The target is the chloroplast small ribosomal subunit protein uS7c from Chara vulgaris.

Target sequence: MSRRKIPIKRSPKPDSIYRSRLVNMMVNRILKNGKKSLASHILYNAMKEIKHKTKKNPSLILRQAVVRATPKITIKARRIGGSNYQVPVEIKPEKGHSLAIRWLLTASRKRTGKNMVFKLANELLDAAKDTGGAIRKKEETHRMAEANRAFAHFRY

Starting binder: QEPKLSDRQVRYFERRLDRILARAPDGFNFADFWEAGSDDEELEDIFTDLFVLAYELIEALFAAADQ

Modelled complex:
Amino acid sequence: MSRRKIPIKRSPKPDSIYRSRLVNMMVNRILKNGKKSLASHILYNAMKEIKHKTKKNPSLILRQAVVRATPKITIKARRIGGSNYQVPVEIKPEKGHSLAIRWLLTASRKRTGKNMVFKLANELLDAAKDTGGAIRKKEETHRMAEANRAFAHFRY
Amino acid sequence: QEPKLSDRQVRYFERRLDRILARAPDGFNFADFWEAGSDDEELEDIFTDLFVLAYELIEALFAAADQ
């Protein structure tokens, strides 16, 4: 059932969350040697853009985008008897979120747009609506896993 | 009022950040990498791991705010 998977009844204070001292501490430590943590800075500004554009809670949009882009199964290359097989393997949720984020970042870079902040914001908004480049990558991965079901017994 | 993580959670995030930054080569400019990306999979993994850590921190703060 495509019910409300993210209830909007609760509205925590997202500004205090993404402006928290821990997020700022992480950014400052990454900057300590002249290196910028662009990941945190860009994510922070993309969330501001989402709030400006939609007036919705950007933390919930981010959560929904990651959850929807998270695969349940992936393909793992395995060498068996000198041959390579693309073997379907179920993914633990922690590893799945990492793949989802990687796909969101890659898809964002491929978008046309003003700069990376806008590209990321738009990809996150699309992923939260079950569309966009990261969602297409997830769907392609699931289709490849289904096409290779016969090889599932090789996952060990 | 700012949500609070436990001292154990704070140390967890700090240690993970230290491990990720230790993998970055000296002189690497993350700003330039963000816009262009890289064919070097290790550099992409480092940047992705930083983003994952930022996401996990935001989720943990969000969970703490619900209490």

All structures and binding effects here were computed, and none was measured.

## Candidate 1

F30E on the binder left predicted binding flat against the starting design, the first baseline. The mutation put an acid in place of an aromatic ring in helix 2. Neither version docked convincingly, so no contacts could be compared.

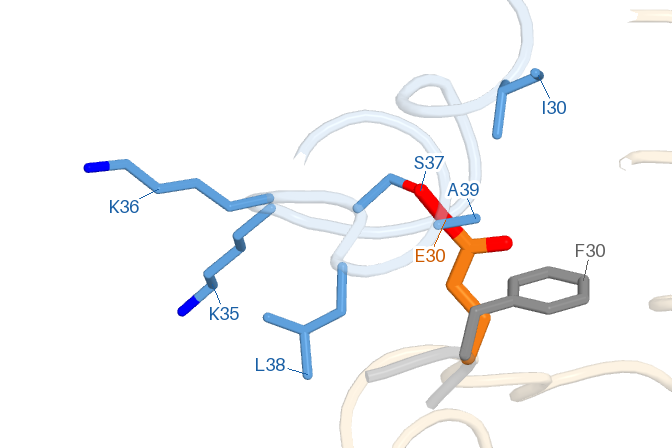
F30E near target K36, S37, L38 and A39, with the old side chain gray, the new one orange and target residues blue. Each close-up shows one of several predicted models, with close polar atoms joined by dashes; the text follows the consensus of the predictions, so the two can differ.

## Candidate 2

E2S, L5Q and F51L, compared with the baseline, produced equivalent predicted binding. Two mutations lay in the N-terminal loop and one in helix 3. Placement remained uncertain, so the tie said little about these positions.

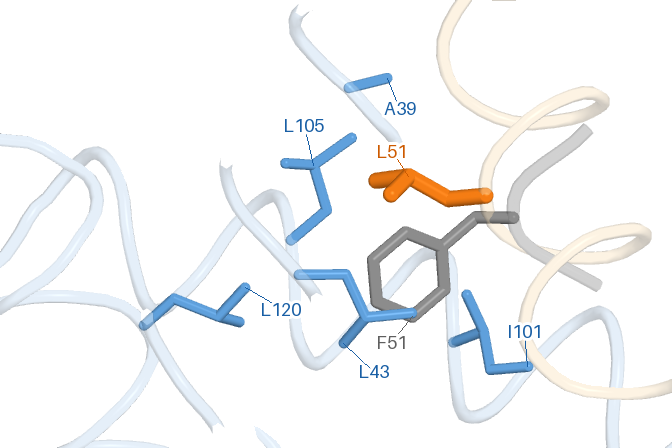
F51L near target A39, L43, I101 and L105.

## Candidate 3

The Q1D, F33E, D66W variant showed unchanged binding in the model and was set aside. Binder E33, in helix 2, grazed target R109, while D1 and W66, near the chain ends, found no lasting partner.

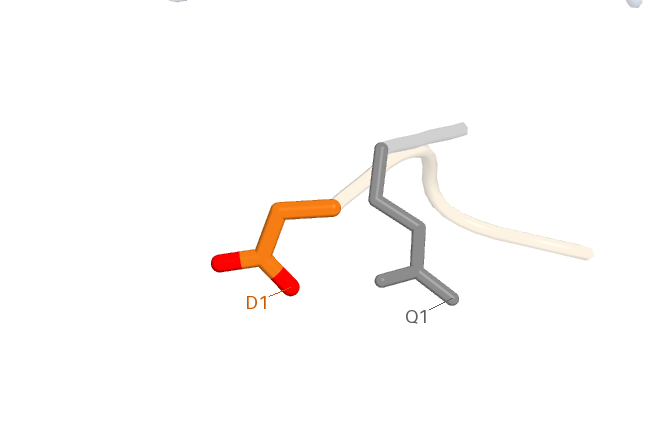
Q1D, with the old binder laid onto the new pose and no target residue close enough to draw.

## Candidate 4

E2L probably made no difference to predicted binding. The N-terminal loop traded a charge for a hydrophobic side chain, but the binder still had no reliable placement.

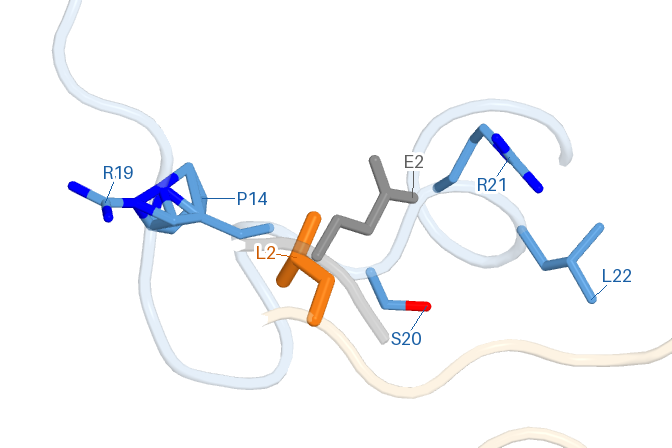
E2L near target R19, S20, R21 and L22.

## Candidate 5

What L21I produced was unaltered predicted binding. The new isoleucine, in binder helix 1, only brushed target R29 and N33, and it was not kept.

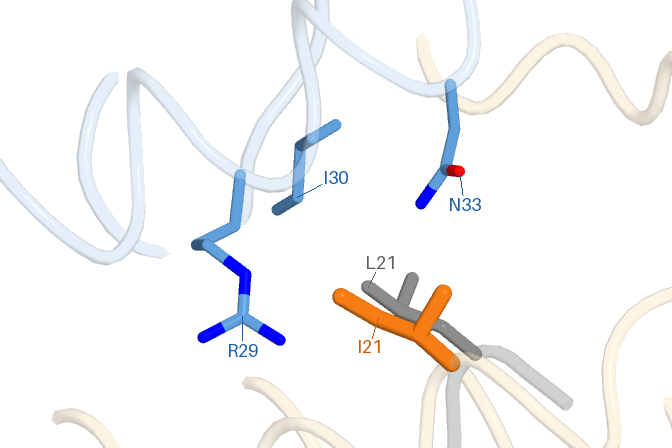
L21I near target R29, I30 and N33.

## Candidate 6

I58L left computed binding level with the baseline. The leucine, in binder helix 3, rested against target L43, a hydrophobic match that brought no gain. The starting design remained the baseline.

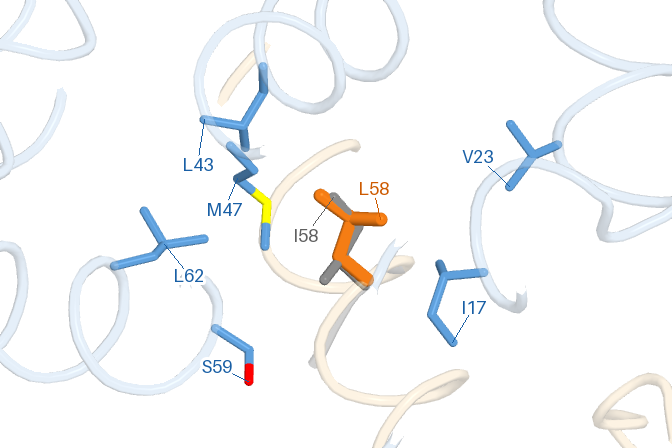
I58L near target V23, L43, M47 and L62.

## Candidate 7

W34F, F47L, E59M and F62E together produced tighter predicted binding and became the baseline. The binder now had a defined pose. In helix 2, F34 lay against target L38, A39 and I42 and made a backbone hydrogen bond to R109. In helix 3, L47 skimmed target R109, M59 leaned on target R63, and E62 hydrogen-bonded to target S59.

Smaller hydrophobic groups and redistributed charge may have let the helices settle, but no single mutation could be credited.

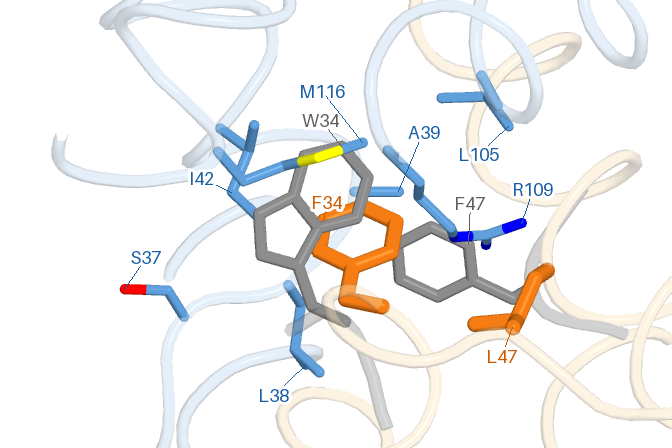
W34F and F47L near target L38, A39, I42 and R109.

## Candidate 8

The F28L, G37F, E41T, F51I variant showed much poorer predicted binding, and the defined pose was lost. Binder loop residues F28 and G37 had made little or no contact. In helix 3, however, E41 had formed a salt bridge with target R102, and F51 had filled a hydrophobic patch of target A39, I42, L43, I101, L105 and L120. Threonine lacks the charge and isoleucine the broad ring, so either could have contributed.

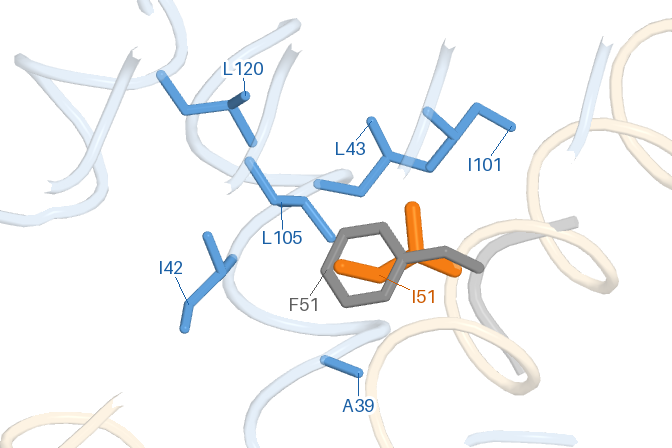
F51I near target A39, I42, L43, I101, L105 and L120.

## Candidate 9

F51R alone severely impaired predicted binding and left no reliable pose. It put a positive charge where the ring had met that hydrophobic patch, close to target R102 and R109. Lost packing and an unfavorable setting for the charge were the likely causes.

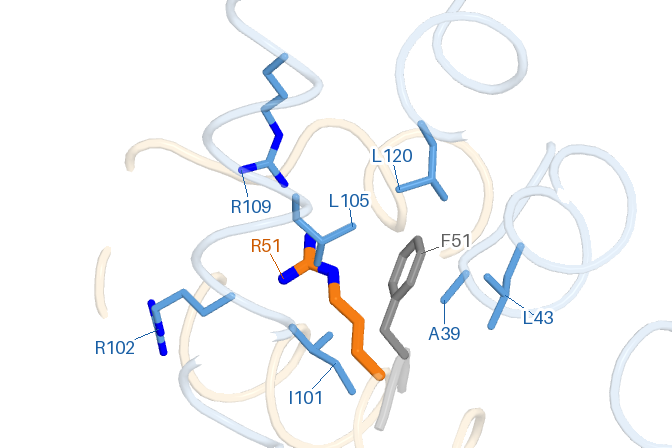
F51R near target L43, I101, R102, L105 and R109, with the variant laid onto the earlier design's pose.

## Candidate 10

What Y55E produced was far weaker predicted binding. Binder Y55, one helical turn from F51, had covered target L62, V66 and I101. With glutamate there, docking became uncertain, suggesting that this nonpolar surface needed a hydrophobic partner. Candidate 7 remained the baseline.

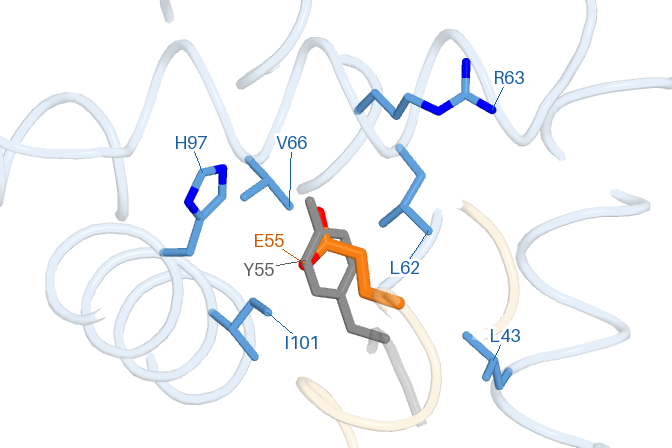
Y55E near target L62, V66 and I101.

## Candidate 11

F30E, on this baseline, sent predicted binding up and was carried forward. The phenylalanine had simply lain against target L38. The glutamate touched target S37 and L38 and hydrogen-bonded to the backbone of L38 and A39, while binder E35 gained contact with target M116.

Exposed backbone NH groups near the start of a helix suit a carboxylate. The same mutation had been neutral in candidate 1, presumably because its benefit required a settled pose.

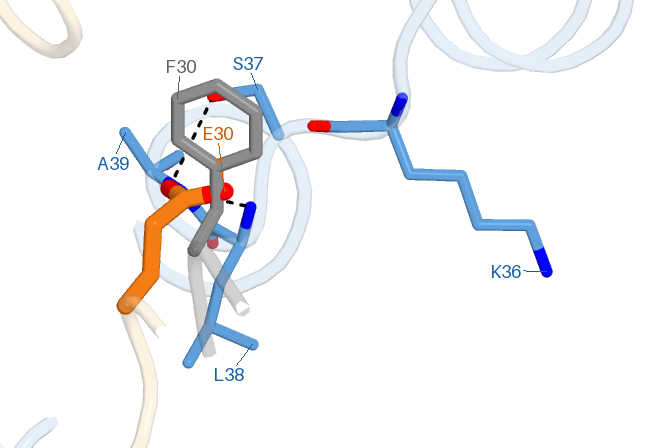
F30E near target K36, S37, L38 and A39.

## Candidate 12

E35D, compared with the baseline, produced equivalent predicted binding and was not adopted. The shorter acid in helix 2 kept the hydrogen bond to the backbone of target M116 but no longer packed against that residue. The packing apparently mattered little.

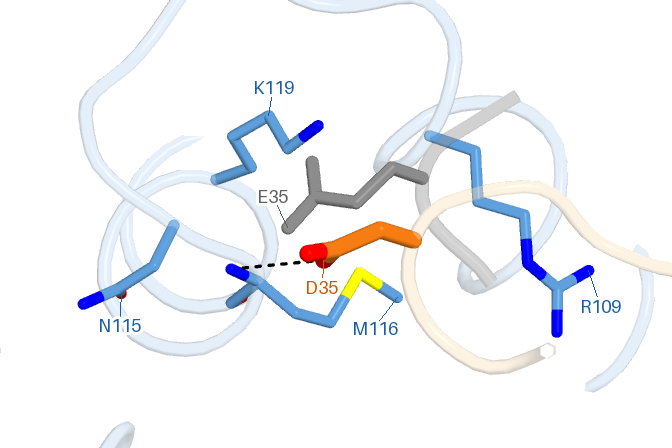
E35D near target N115, M116 and K119.

## Candidate 13

The E30Q, Y55I, I58W, E62H variant showed much poorer binding in the model, and the binder shifted. Binder Q30 touched target L38 without the backbone hydrogen bonds. Binder I55 gained target L43 but lost V66. The bulky W58 lost target V23, reached Y44 and hydrogen-bonded to S59, while binder H62 gave up the glutamate's bond to that serine.

Lost hydrogen bonds and crowding were both plausible causes, and the mutations could not be separated.

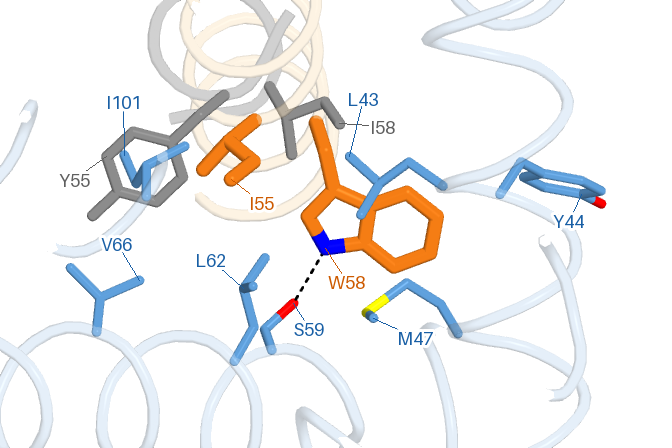
I58W and Y55I near target L43, Y44, M47, S59, L62 and V66.

## Candidate 14

F33V, F34L and D66Y together improved predicted binding, giving a new baseline. Binder V33 made a backbone hydrogen bond to target R109, which F33 had only grazed. L34 retained its own bond to R109 and its packing on target L38 and I42, exchanging A39 for M116. Y66, previously an aspartate without a partner, brushed target N57.

Elsewhere, binder L47 gained target L105 and binder M59 gained target L62, while binder E30 lost S37 and E35 let go of M116. Smaller side chains may have reseated helix 2, though that remained an inference.

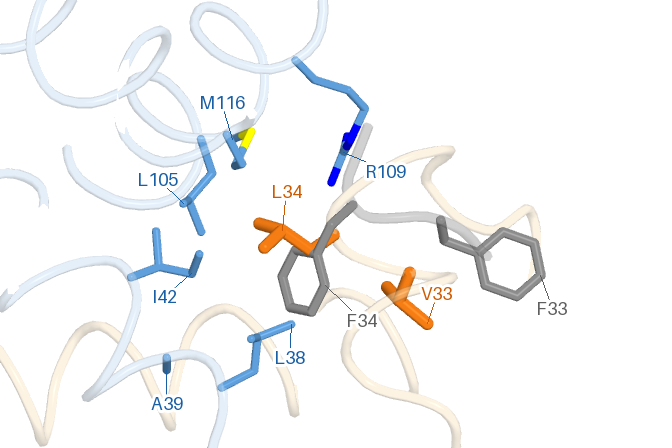
F34L and F33V near target L38, I42, R109 and M116.

## Candidate 15

What A22G, L34M and G37I produced was far weaker predicted binding, with a displaced pose. Binder position 22, in helix 1, had no stable contact before or after. M34 touched target R109 and M116 but lost L38, I42 and the backbone hydrogen bond. Binder I37 pressed on target R109, and the salt bridge from binder E41 to target R102 disappeared.

Glycine can destabilize a helix, and isoleucine can restrict a loop, so methionine was not necessarily responsible.

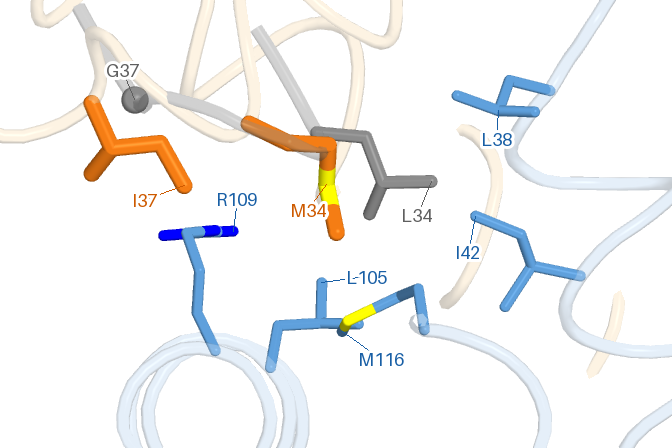
L34M and G37I near target L38, I42, R109 and M116.

## Candidate 16

L34F left predicted binding flat, so the leucine stayed. The ring kept target I42, M116 and the backbone bond to R109, trading L38 for L105 and L120. This site evidently accepted either side chain, which suggested that candidate 14 owed its gain to F33V, D66Y or both.

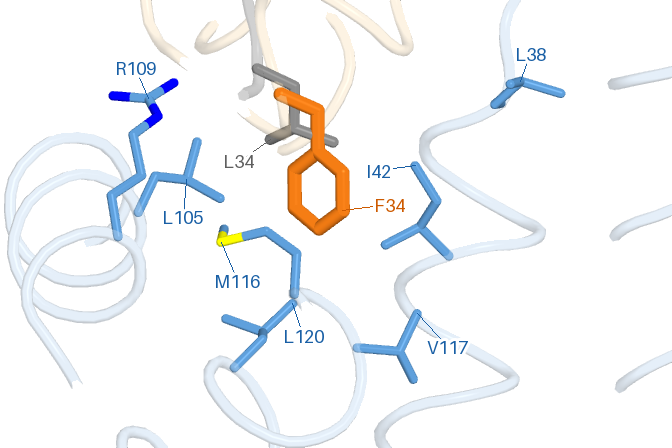
L34F near target I42, L105, M116 and L120.

## Candidate 17

V52T produced binding equivalent to the baseline in the model and was not kept. Threonine resembles valine in shape, and it packed against the same target residues, S98 and I101. Further along helix 3, binder M59 lost target L62 and binder E62 lost its packing on target S59, without an evident cost.

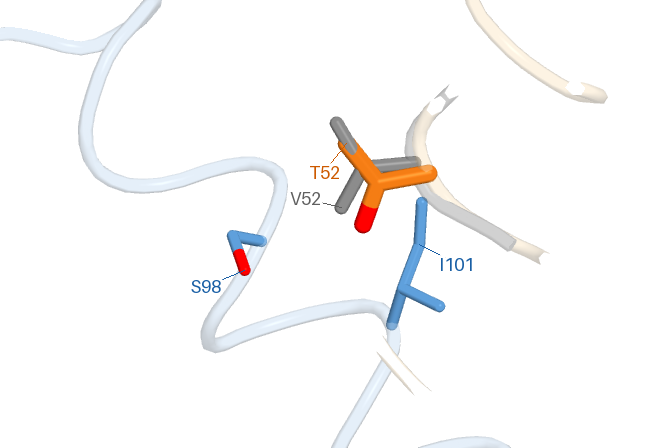
V52T near target S98 and I101.

## What the target favors

The best design overall was candidate 14, with a confidently modelled interface and far better predicted binding than the start. It carried F30E, F33V, W34L, F47L, E59M, F62E and D66Y.

Final binder: QEPKLSDRQVRYFERRLDRILARAPDGFNEADVLEAGSDDEELEDILTDLFVLAYELIMALEAAAYQ

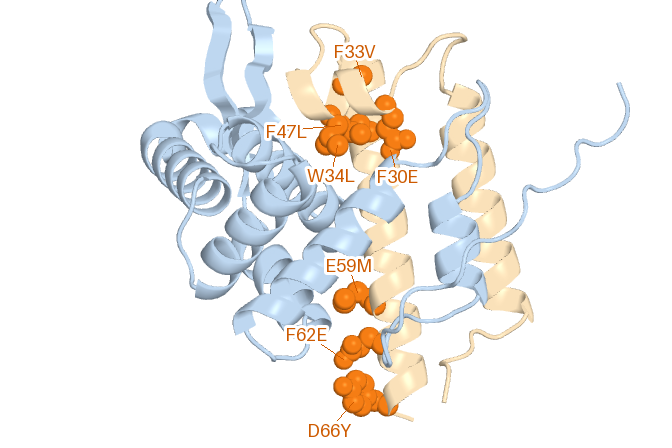
The final complex, with the target pale blue, the binder pale orange and side chains that differ from the start shown as orange spheres.

The predictions favored a hydrophobic face on binder helix 3, with F51 against target A39, I42 and L105, and Y55 against target L62, V66 and I101. Binder L47, L53, L57, I58 and M59 extended this face. In helix 2, position 34 suited leucine or phenylalanine, and the backbones of 33 and 34 bonded to target R109.

Around this core, the models favored acids. Binder E30 bonded to the backbone of target L38 and A39, and had direct support from a single mutation. Binder E41 and D45 paired with target R102, E44 with R109, and E62 with S59, although these were not tested individually. Positions 35 and 52 tolerated conservative substitutions.

The clearest things to avoid, according to the predictions, were charges in the core, such as arginine at 51 or glutamate at 55. Tryptophan at 58 and bulky replacements for G37 also deserved caution, though they appeared only alongside other mutations.